# A minibinder against a Rap1a immunity protein domain

The binder covers a largely helical surface of its target, where aromatic and aliphatic side chains lie beside a few charged residues and a glycine-rich loop. The target is a Rap1a immunity protein domain-containing protein from Alphaproteobacteria, and the sequence shown may be one domain of it.

Target sequence: MRKAFYLLSITIVMCLNFEKANSDQWYKGGSAPFTVRDYAVACSKKSGIWINFCLAYIQGVRDYARDLNDAGYTQLFLTGRGQLFCLPKNIPLAELRNVFLLWANENPKSWNLVGASGIASAFAETWPCKLGK

Starting minibinder, 64 residues: SRMPRPLRVSLRGFLRPARAGPDTSPEAQAFIAALSDYLDAVENSDDDDEVDRARRAFLAVLYA

The two are predicted to dock like this:
Amino acid sequence: MRKAFYLLSITIVMCLNFEKANSDQWYKGGSAPFTVRDYAVACSKKSGIWINFCLAYIQGVRDYARDLNDAGYTQLFLTGRGQLFCLPKNIPLAELRNVFLLWANENPKSWNLVGASGIASAFAETWPCKLGK
Amino acid sequence: SRMPRPLRVSLRGFLRPARAGPDTSPEAQAFIAALSDYLDAVENSDDDDEVDRARRAFLAVLYA
Repeated sequence: MRKAFYLLSITIVMCLNFEKANSDQWYKGGSAPFTVRDYAVACSKKSGIWINFCLAYIQGVRDYARDLNDAGYTQLFLTGRGQLFCLPKNIPLAELRNVFLLWANENPKSWNLVGASGIASAFAETWPCKLGK
Repeated sequence: SRMPRPLRVSLRGFLRPARAGPDTSPEAQAFIAALSDYLDAVENSDDDDEVDRARRAFLAVLYA
């Protein structure tokens, strides 16, 4: 009983420490990434400046994933996490934006995720990759 | 305006009625100012509270 309590307590503390240490080492609080909610709002604006802010970020997610897929890193970097996606050739950024907005509307529990994580999830659900691609 | 070269700015467009000030909307100006302030803070500030305030100020423009 005392041994089981220590094991449970140690496990909880180690999990909390891992999350805190990983978070603190990657970002200062103020420089943390914007969220799915933040980008969903920006992507929903009618103003051209906010649409450009939205599309530039989505373009970054698209371009990074294309480099990883083209280099074959998908299986090495994202083993078991299968959130990478296989976009159709020449798909417009406006369609990528619309897919993301629909996904965000359907996934309110994901609104606090890092924006890129949600965008990649939306694309992976819409355009899953085959094994080996 | 006698130099209508497509690769250069038209003199007719520059002469009159040239816009006297910024050609961007108030929303675009607020976006540029708030984003610039945030990115400057991220790059140059050692004070995490200053960076966080600038981040929240940018998000306030977004959510307005």

All structures and binding outcomes here are computed predictions, not measured results.

In the starting model, binder Phe31 and Tyr38 of helix 2 and Phe58 of helix 3 together cover target Phe34, Ile49, Trp50 and Phe53. At the end of helix 3, binder Leu62 and Tyr63 lie against target Asp38 and Val41. Each round makes substitutions in the parent, the best binder design so far, and is judged against it.

## Helices 1 and 2 and the glycine-rich loop

Round 1 combines F31L and D48P, and the calculation strongly disfavors the pair. In the parent, binder Phe31 rests against target Ile49, Trp50 and Phe53, while binder Asp48 in helix 3 only grazes the target loop from Lys28 to Gly30. The variant cannot be placed reliably, so its contacts are unknown. Leucine remains hydrophobic but is smaller, and proline restricts the backbone; this round cannot separate their effects.

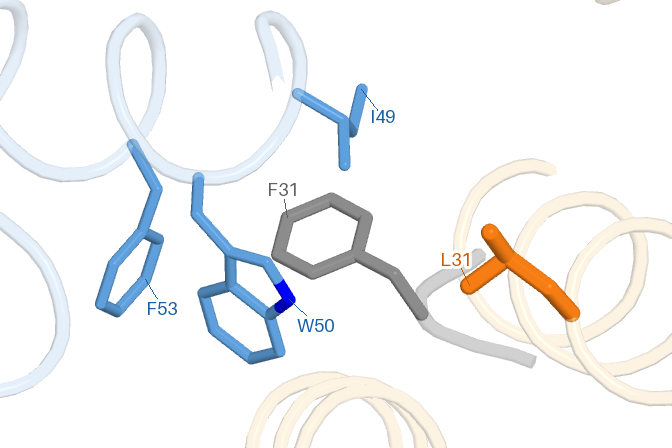
F31L laid onto the parent's pose, with the old side chain gray, the new one orange, and target Ile49, Trp50 and Phe53 blue. Each close-up shows one of several predicted models, with close polar atoms joined by dashes; a bond that most other predictions lack is treated as absent in the text.

Round 2 introduces M3V and V9D, which are strongly favored. Neither binder position 3, in the N-terminal loop, nor position 9, in helix 1, holds a lasting target contact before or after. The binder settles differently, bringing its Pro4 against target Tyr64 and its Pro6 against target Asp63 and Tyr64. Binder Glu27 loses its hydrogen bond to target Trp50, and binder Arg55 its bond to the backbone of target Pro33. The benefit appears indirect, and both substitutions are carried forward.

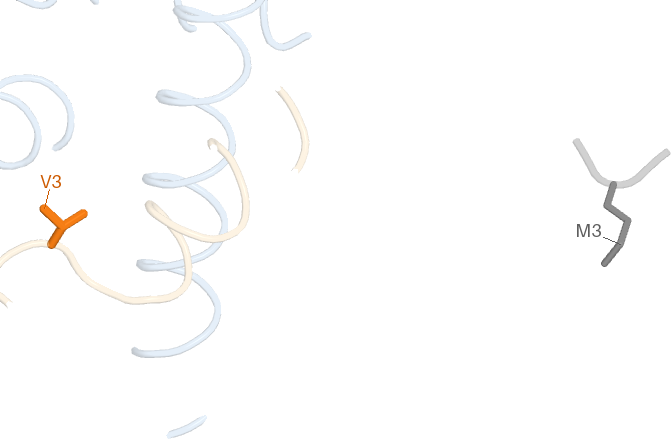
M3V, with the old binder laid onto the new pose and no target residue near enough to draw.

In round 3, L35F with D48T is strongly disfavored. Binder position 35, in helix 2, touches target Phe53 as either leucine or phenylalanine. Binder Thr48 sits against target Gly30, which the aspartate only brushed. Binder Glu27 regains its hydrogen bond to target Trp50, while binder Pro6 leaves target Asp63. These contacts do not explain so large a penalty, and the parent is kept.

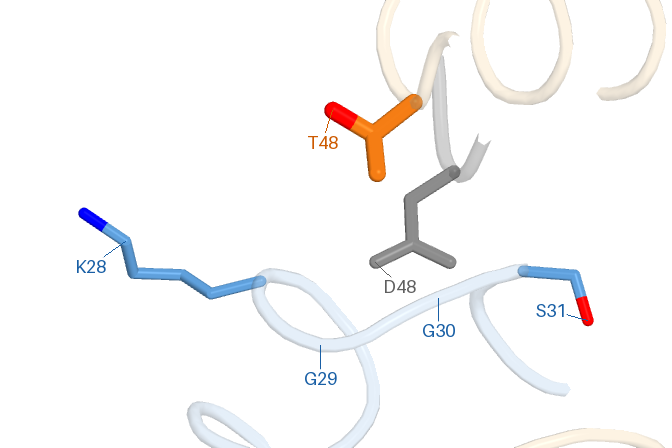
D48T beside target Lys28, Gly29, Gly30 and Ser31.

## The binder's termini and helix 3

Round 4 pairs A18K with Y63F and is heavily disfavored by the calculation. Binder Ala18, in helix 1, lies at the edge of target Ile49. Binder Tyr63 rests on target Asp38 and Val41 and forms a hydrogen bond with the aspartate. Phenylalanine lacks the hydroxyl, and lysine brings a long, charged chain near a hydrophobic residue. Either could matter, but the variant has no dependable bound model in which to check.

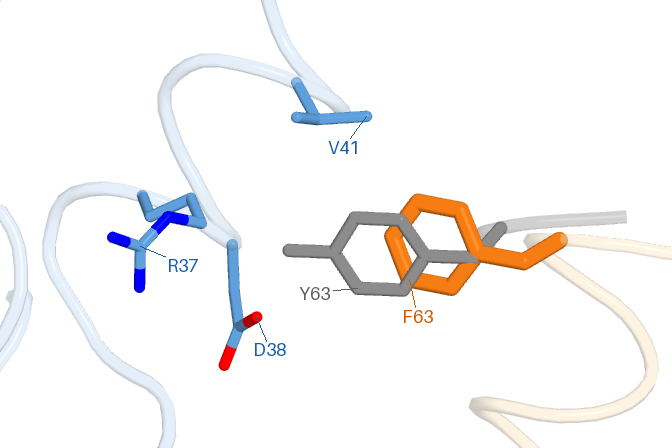
Y63F laid onto the parent's pose, with target Arg37, Asp38 and Val41.

The substitutions of round 5, R2L, P4D and P6K, are disfavored. Binder Arg2 skims the target's glycine-rich loop, whereas Leu2 reaches target Tyr64, joined by binder Val3. Binder Asp4 gives up the proline's contact with that tyrosine and only brushes target Ser31. Binder Lys6 keeps target Tyr64 and exchanges contact with target Asp63 for a salt bridge to target Asp67. The new interactions may not repay the loss of the prolines' rigidity, and the parent stands.

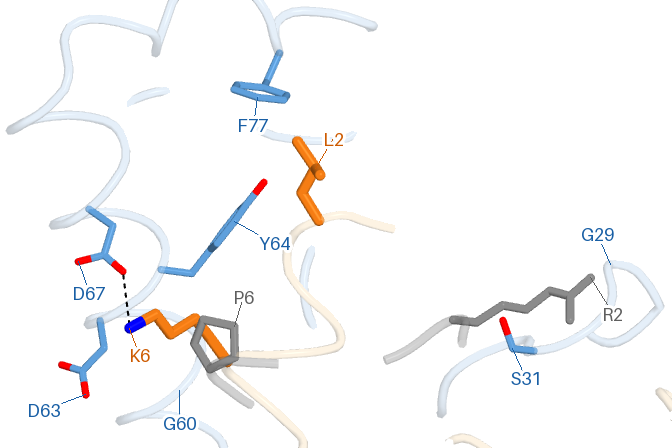
P6K and R2L, with target residues including Gly29, Ser31, Asp63, Tyr64 and Asp67.

Round 6 places V51T and R55W in helix 3, a combination the calculation strongly disfavors. Binder Thr51 has a fainter contact with target Ser31 than valine had. Binder Trp55 preserves the arginine's hydrogen bond to the backbone of target Ala32 and its contacts with target Ala32 and Phe34, and adds target Pro33. The contacts offer little explanation, although both new residues generally suit a helix less well than the ones they replace.

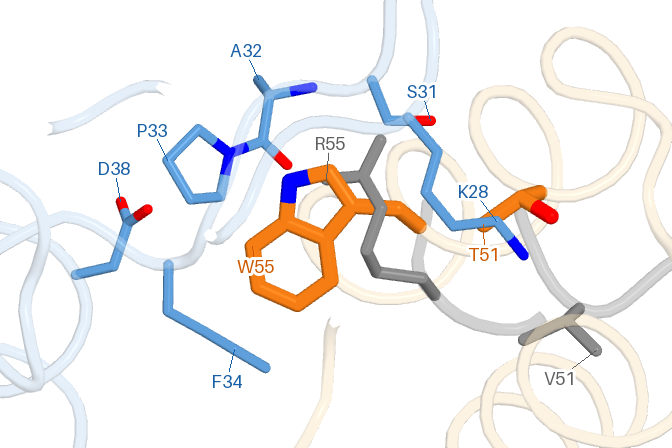
R55W and V51T, with target Lys28, Ser31, Ala32, Pro33, Phe34 and Asp38.

With P4R and D48L, round 7 is strongly disfavored. Binder Arg4 forms a salt bridge with target Asp24 in place of the proline's contact with target Tyr64. Binder Leu48 meets target Tyr27, whereas the aspartate grazed target Gly30 and Ser31. The binder moves, its Ser10 losing a hydrogen bond to target Gln59 and its Pro6 parting from target Asp63. The new contacts may come at the expense of a better overall fit.

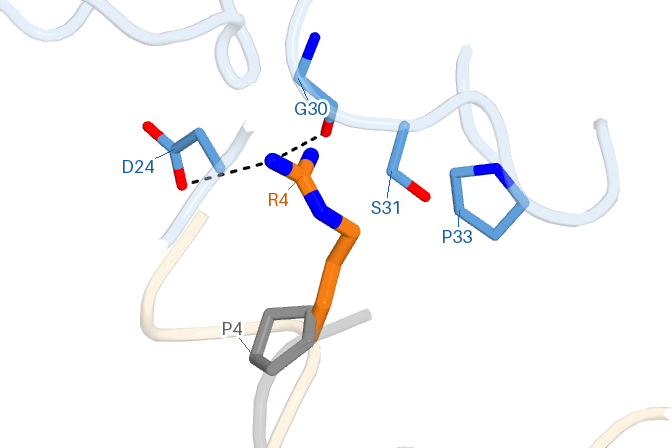
P4R, with the old binder laid onto the new pose beside target Asp24, Gly30, Ser31 and Pro33.

Round 8 makes L35V, Y38L and L59H, which are disfavored by a wide margin. In the parent, binder Leu35 touches target Phe53, binder Tyr38 touches target Phe34, and binder Leu59 spans target Phe34 and Asp38. No reliable complex emerges for the variant. Smaller side chains at 35 and 38 and a more polar one at 59 plausibly thin the hydrophobic cover over these target rings.

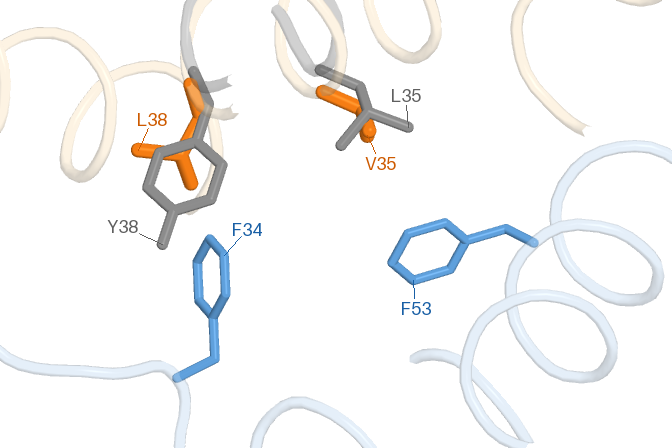
Y38L and L35V laid onto the parent's pose, with target Phe34 and Phe53.

In round 9, V51Y and Y63W are together strongly disfavored. Binder Tyr51 meets target Ser31, as valine did. Binder Trp63 retains a hydrogen bond to target Asp38 and contact with target Val41, but its ring leans on target Arg37 instead of the aspartate. The added bulk may fit poorly, though the contacts show no clear cause. The round 2 design remains the parent.

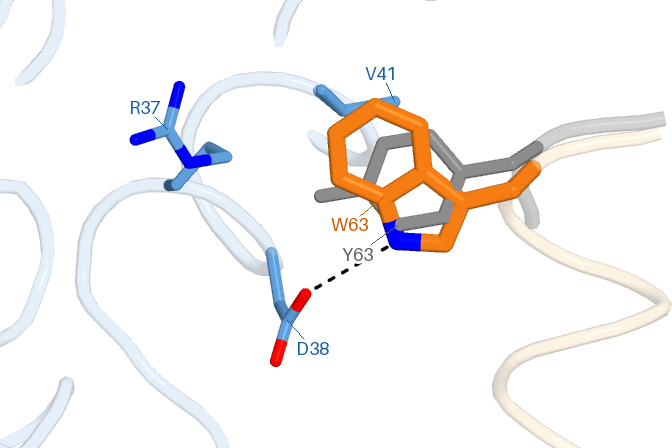
Y63W beside target Arg37, Asp38 and Val41.

## Helix 2 and the start of helix 3

Round 10 joins F31L to V42A, and the calculation favors the result. Binder Leu31 keeps target Ile49 and Trp50 but loses the phenylalanine's contact with target Phe53. Binder position 42, also in helix 2, has no lasting target contact in either form. Binder Glu27 gains hydrogen bonds to target Ser47 and Trp50, perhaps because helix 2 seats differently, and binder Pro4 reaches target Trp26. Both substitutions enter the parent. Since leucine is acceptable here, D48P becomes the likelier cause of the round 1 result, although the backgrounds differ.

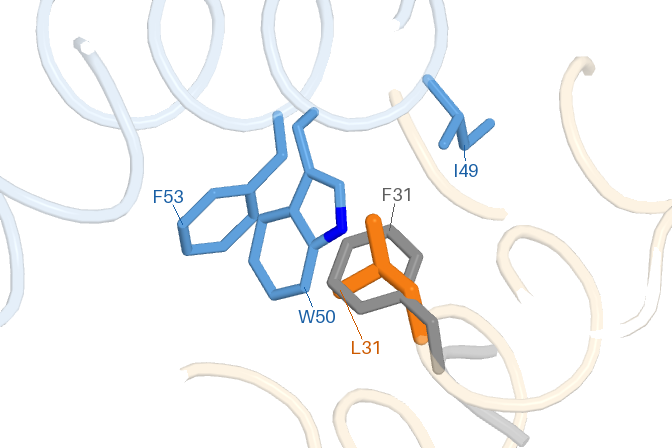
F31L beside target Ile49, Trp50 and Phe53.

Round 11, with Q29R and A33S, is neither clearly favored nor disfavored. Both positions lie in helix 2 and make no persistent contact with the target before or after. An added charge and a small polar group seem to be tolerated at these sites, and neither is carried forward.

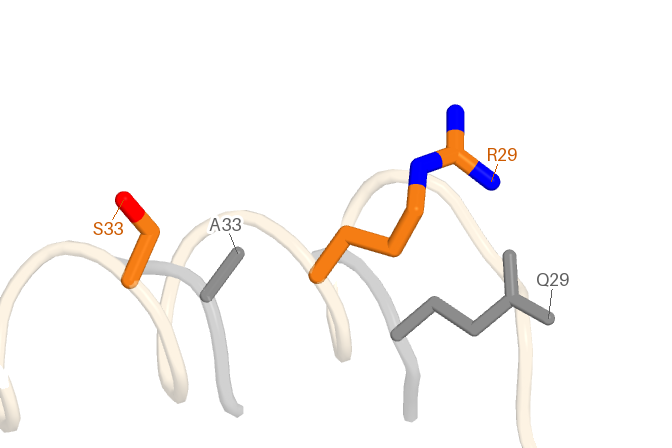
Q29R and A33S, with no target residue near enough to draw.

Round 12 brings together F14Y, L31Y and D48E, and the set is strongly disfavored. Binder Phe14, in helix 1, lies against target Ile49, Asn52, Phe53 and Ala56. As tyrosine it leaves target Ile49 and Phe53 for target Leu55 and Gln59, forming a hydrogen bond with the latter. Binder Tyr31 adds contact with target Phe53, while binder Glu48 loses the aspartate's hydrogen bond to the backbone of target Gly30. The new hydroxyls may suit this hydrophobic patch poorly, but no substitution is isolated.

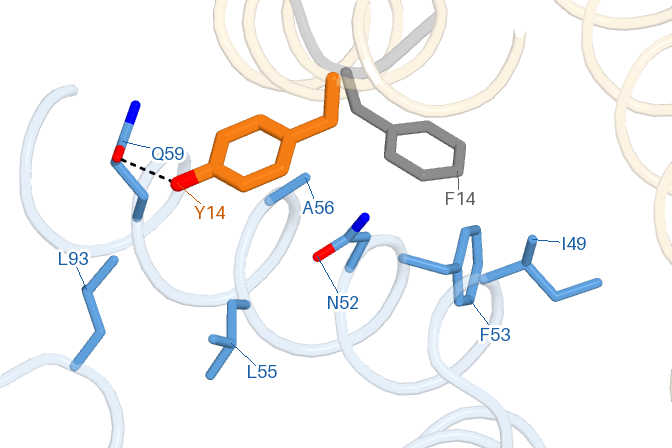
F14Y, with target residues including Ile49, Asn52, Phe53, Leu55, Ala56 and Gln59.

Round 13 changes helix 3 with D48E, D49I and D52W, a set favored by the calculation. Binder Glu48 again lets go of target Gly30, binder position 49 stays clear of the target, and binder Trp52 lacks even the aspartate's faint contact with target Ser31 and Ala32. The binder repositions, so that its N-terminal loop leaves target Trp26 and Lys28. Binder Val3 now meets target Phe34, and binder Pro4 meets target Leu68 and Tyr73.

The gain may come from this hydrophobic seating or from reduced repulsion in an acidic stretch of the binder. All three substitutions are carried forward. Their acceptance also suggests that D48E alone does not account for round 12.

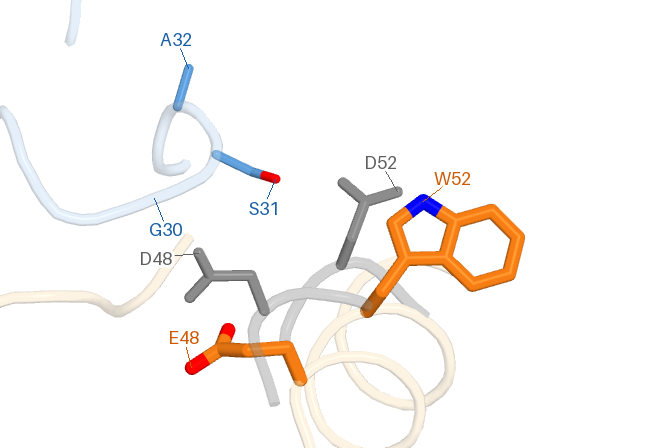
D52W and D48E, with target Gly30, Ser31 and Ala32.

## The aromatic patch and its polar rim

In round 14, D23E and E27S are strongly disfavored. Binder Glu23, in the loop before helix 2, makes fuller contact with target Ile49 than aspartate did. Binder Ser27 loses the glutamate's hydrogen bonds to target Ser47 and Trp50, probably because it is too short to reach. The binder also moves, and its Val3 and Pro4 lose the contacts gained in round 13. This suggests that binder Glu27 helps hold the parent's orientation, although it is not tested alone.

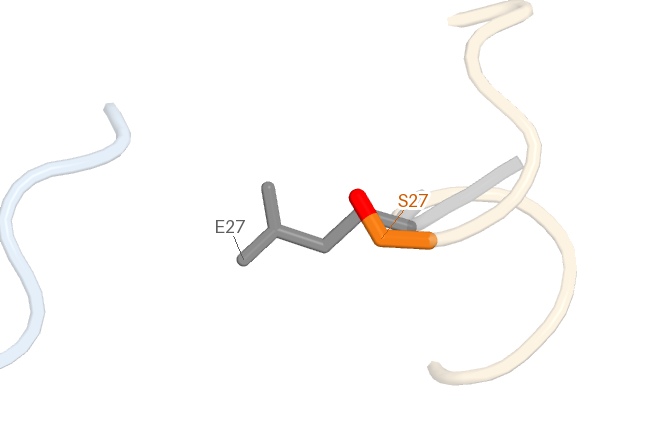
E27S, with the old binder laid onto the new pose and no target residue near enough to draw.

Round 15 introduces R55F, L62I and Y63I, which the calculation heavily disfavors. In the parent, binder Arg55 lies against target Phe34. Binder Leu62 fits among target Asp38, Val41, Ala42 and Trp50, and its backbone forms a hydrogen bond with target Lys45. The variant's placement is too uncertain to interpret. Isoleucine branches close to the backbone, which may spoil the fit at 62, and at 63 its side chain cannot replace the tyrosine's hydrogen bond to target Asp38.

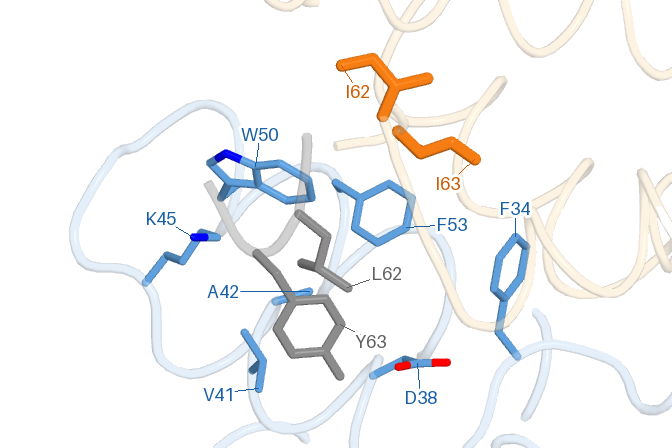
L62I and Y63I laid onto the parent's pose, with target residues including Asp38, Val41, Ala42, Lys45 and Trp50.

F14S, Y38F and Y63K, the substitutions of round 16, are strongly disfavored. Serine removes the ring with which binder Phe14 covers target Ile49, Asn52, Phe53 and Ala56. Binder position 38, a partner of target Phe34, loses only its hydroxyl. Binder Lys63 could in principle pair with target Asp38, but lacks the flat ring that tyrosine lays over target Val41. Lost aromatic surface is a reasonable inference, though there is no trustworthy model of this complex.

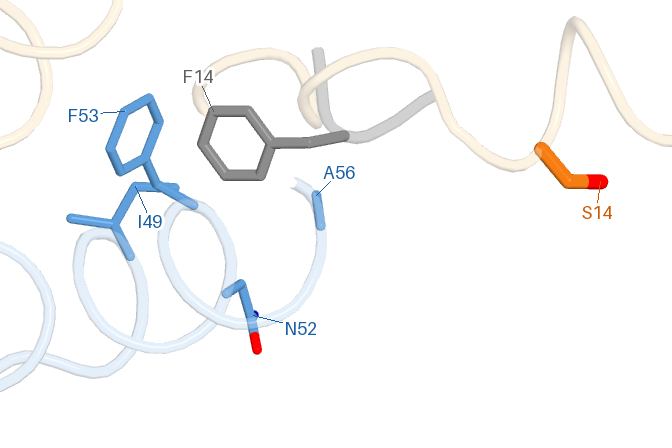
F14S laid onto the parent's pose, with target Ile49, Asn52, Phe53 and Ala56.

Round 17 makes S1Q, S10A and L11Q and is disfavored by a large margin. In the parent, binder Ser1 touches target Ser31, and binder Ser10 skims target Ala56 and Gly60. Binder Leu11, in helix 1, nestles against target Phe53, Ala56 and Tyr57. The variant cannot be positioned with any certainty. A polar amide in the leucine's hydrophobic site is a plausible cause, but the other substitutions may contribute.

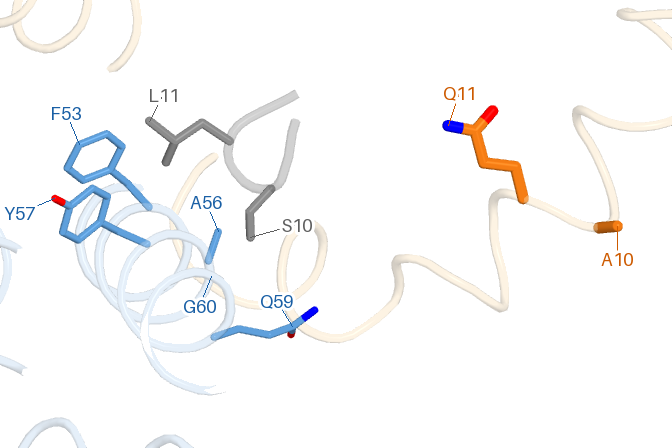
L11Q and S10A laid onto the parent's pose, with target Phe53, Ala56, Tyr57, Gln59 and Gly60.

Round 18 combines V3E, L11V and D23P, and the calculation strongly disfavors them. Glutamate puts a charge where binder Val3 meets target Phe34. Valine shortens the reach of binder position 11 toward target Phe53, Ala56 and Tyr57, and proline constrains the binder loop beside target Ile49. Again no dependable complex results. Together with round 17, this is consistent with position 11 needing both the length and the nonpolar character of leucine.

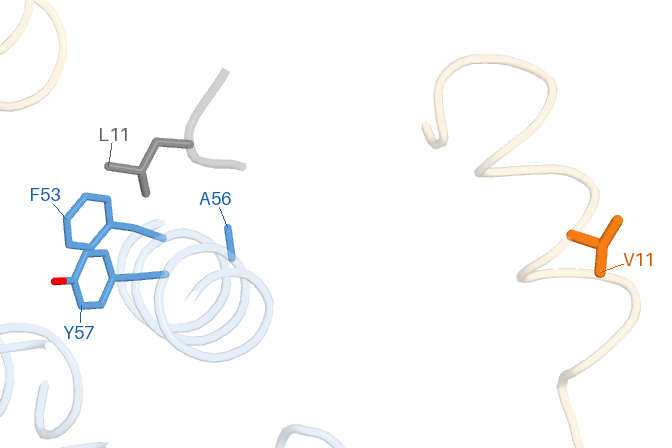
L11V laid onto the parent's pose, with target Phe53, Ala56 and Tyr57.

## The interface as a whole

The best design is that of round 13, carrying M3V, V9D, F31L, V42A, D48E, D49I and D52W. The calculation strongly favors it over the starting design, and its interface is predicted with confidence.

Final sequence: SRVPRPLRDSLRGFLRPARAGPDTSPEAQALIAALSDYLDAAENSDDEIEVWRARRAFLAVLYA

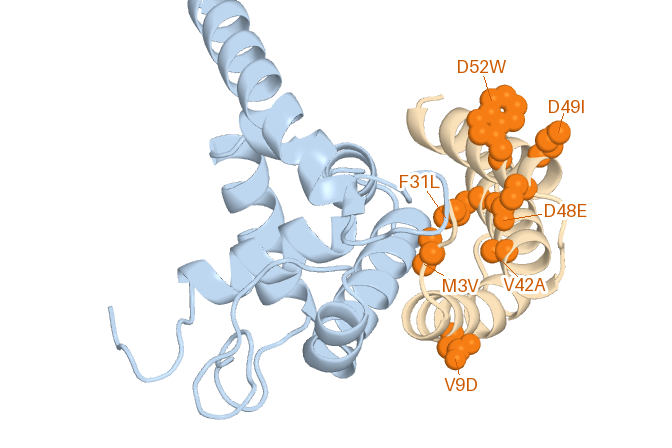
The whole final complex, with the target pale blue, the binder pale orange and the side chains that differ from the start as orange spheres.

The predictions favor a binder whose three helices form a hydrophobic face over target Phe34, Ile49, Trp50, Phe53 and Tyr57. Binder helix 1 supplies Leu7, Leu11 and Phe14, helix 2 supplies Leu31, Leu35 and Tyr38, and helix 3 supplies Phe58, Leu59, Val61 and Leu62. Small nonpolar residues near the binder's N terminus extend this face, with Val3 on target Phe34, Pro4 on target Leu68 and Tyr73, and Pro6 on target Tyr64. At the rim, the favored models have a glutamate at binder position 27 that reaches target Ser47 and Trp50, and a tyrosine at 63 that offers both a ring and a hydrogen bond to target Asp38.

The predictions disfavor combinations that shorten binder Leu11, Phe14 or Glu27, make positions 11 or 14 more polar, put a charge in place of Pro4, or replace Leu35, Tyr38, Arg55, Leu62 or Tyr63. Because the substitutions come in groups, each of these preferences is an inference. A larger ring or a new salt bridge does not ensure better predicted binding. The favored designs keep the hydrophobic face and its polar rim, and differ mostly at positions with little direct target contact, where changes appear to adjust how that face sits.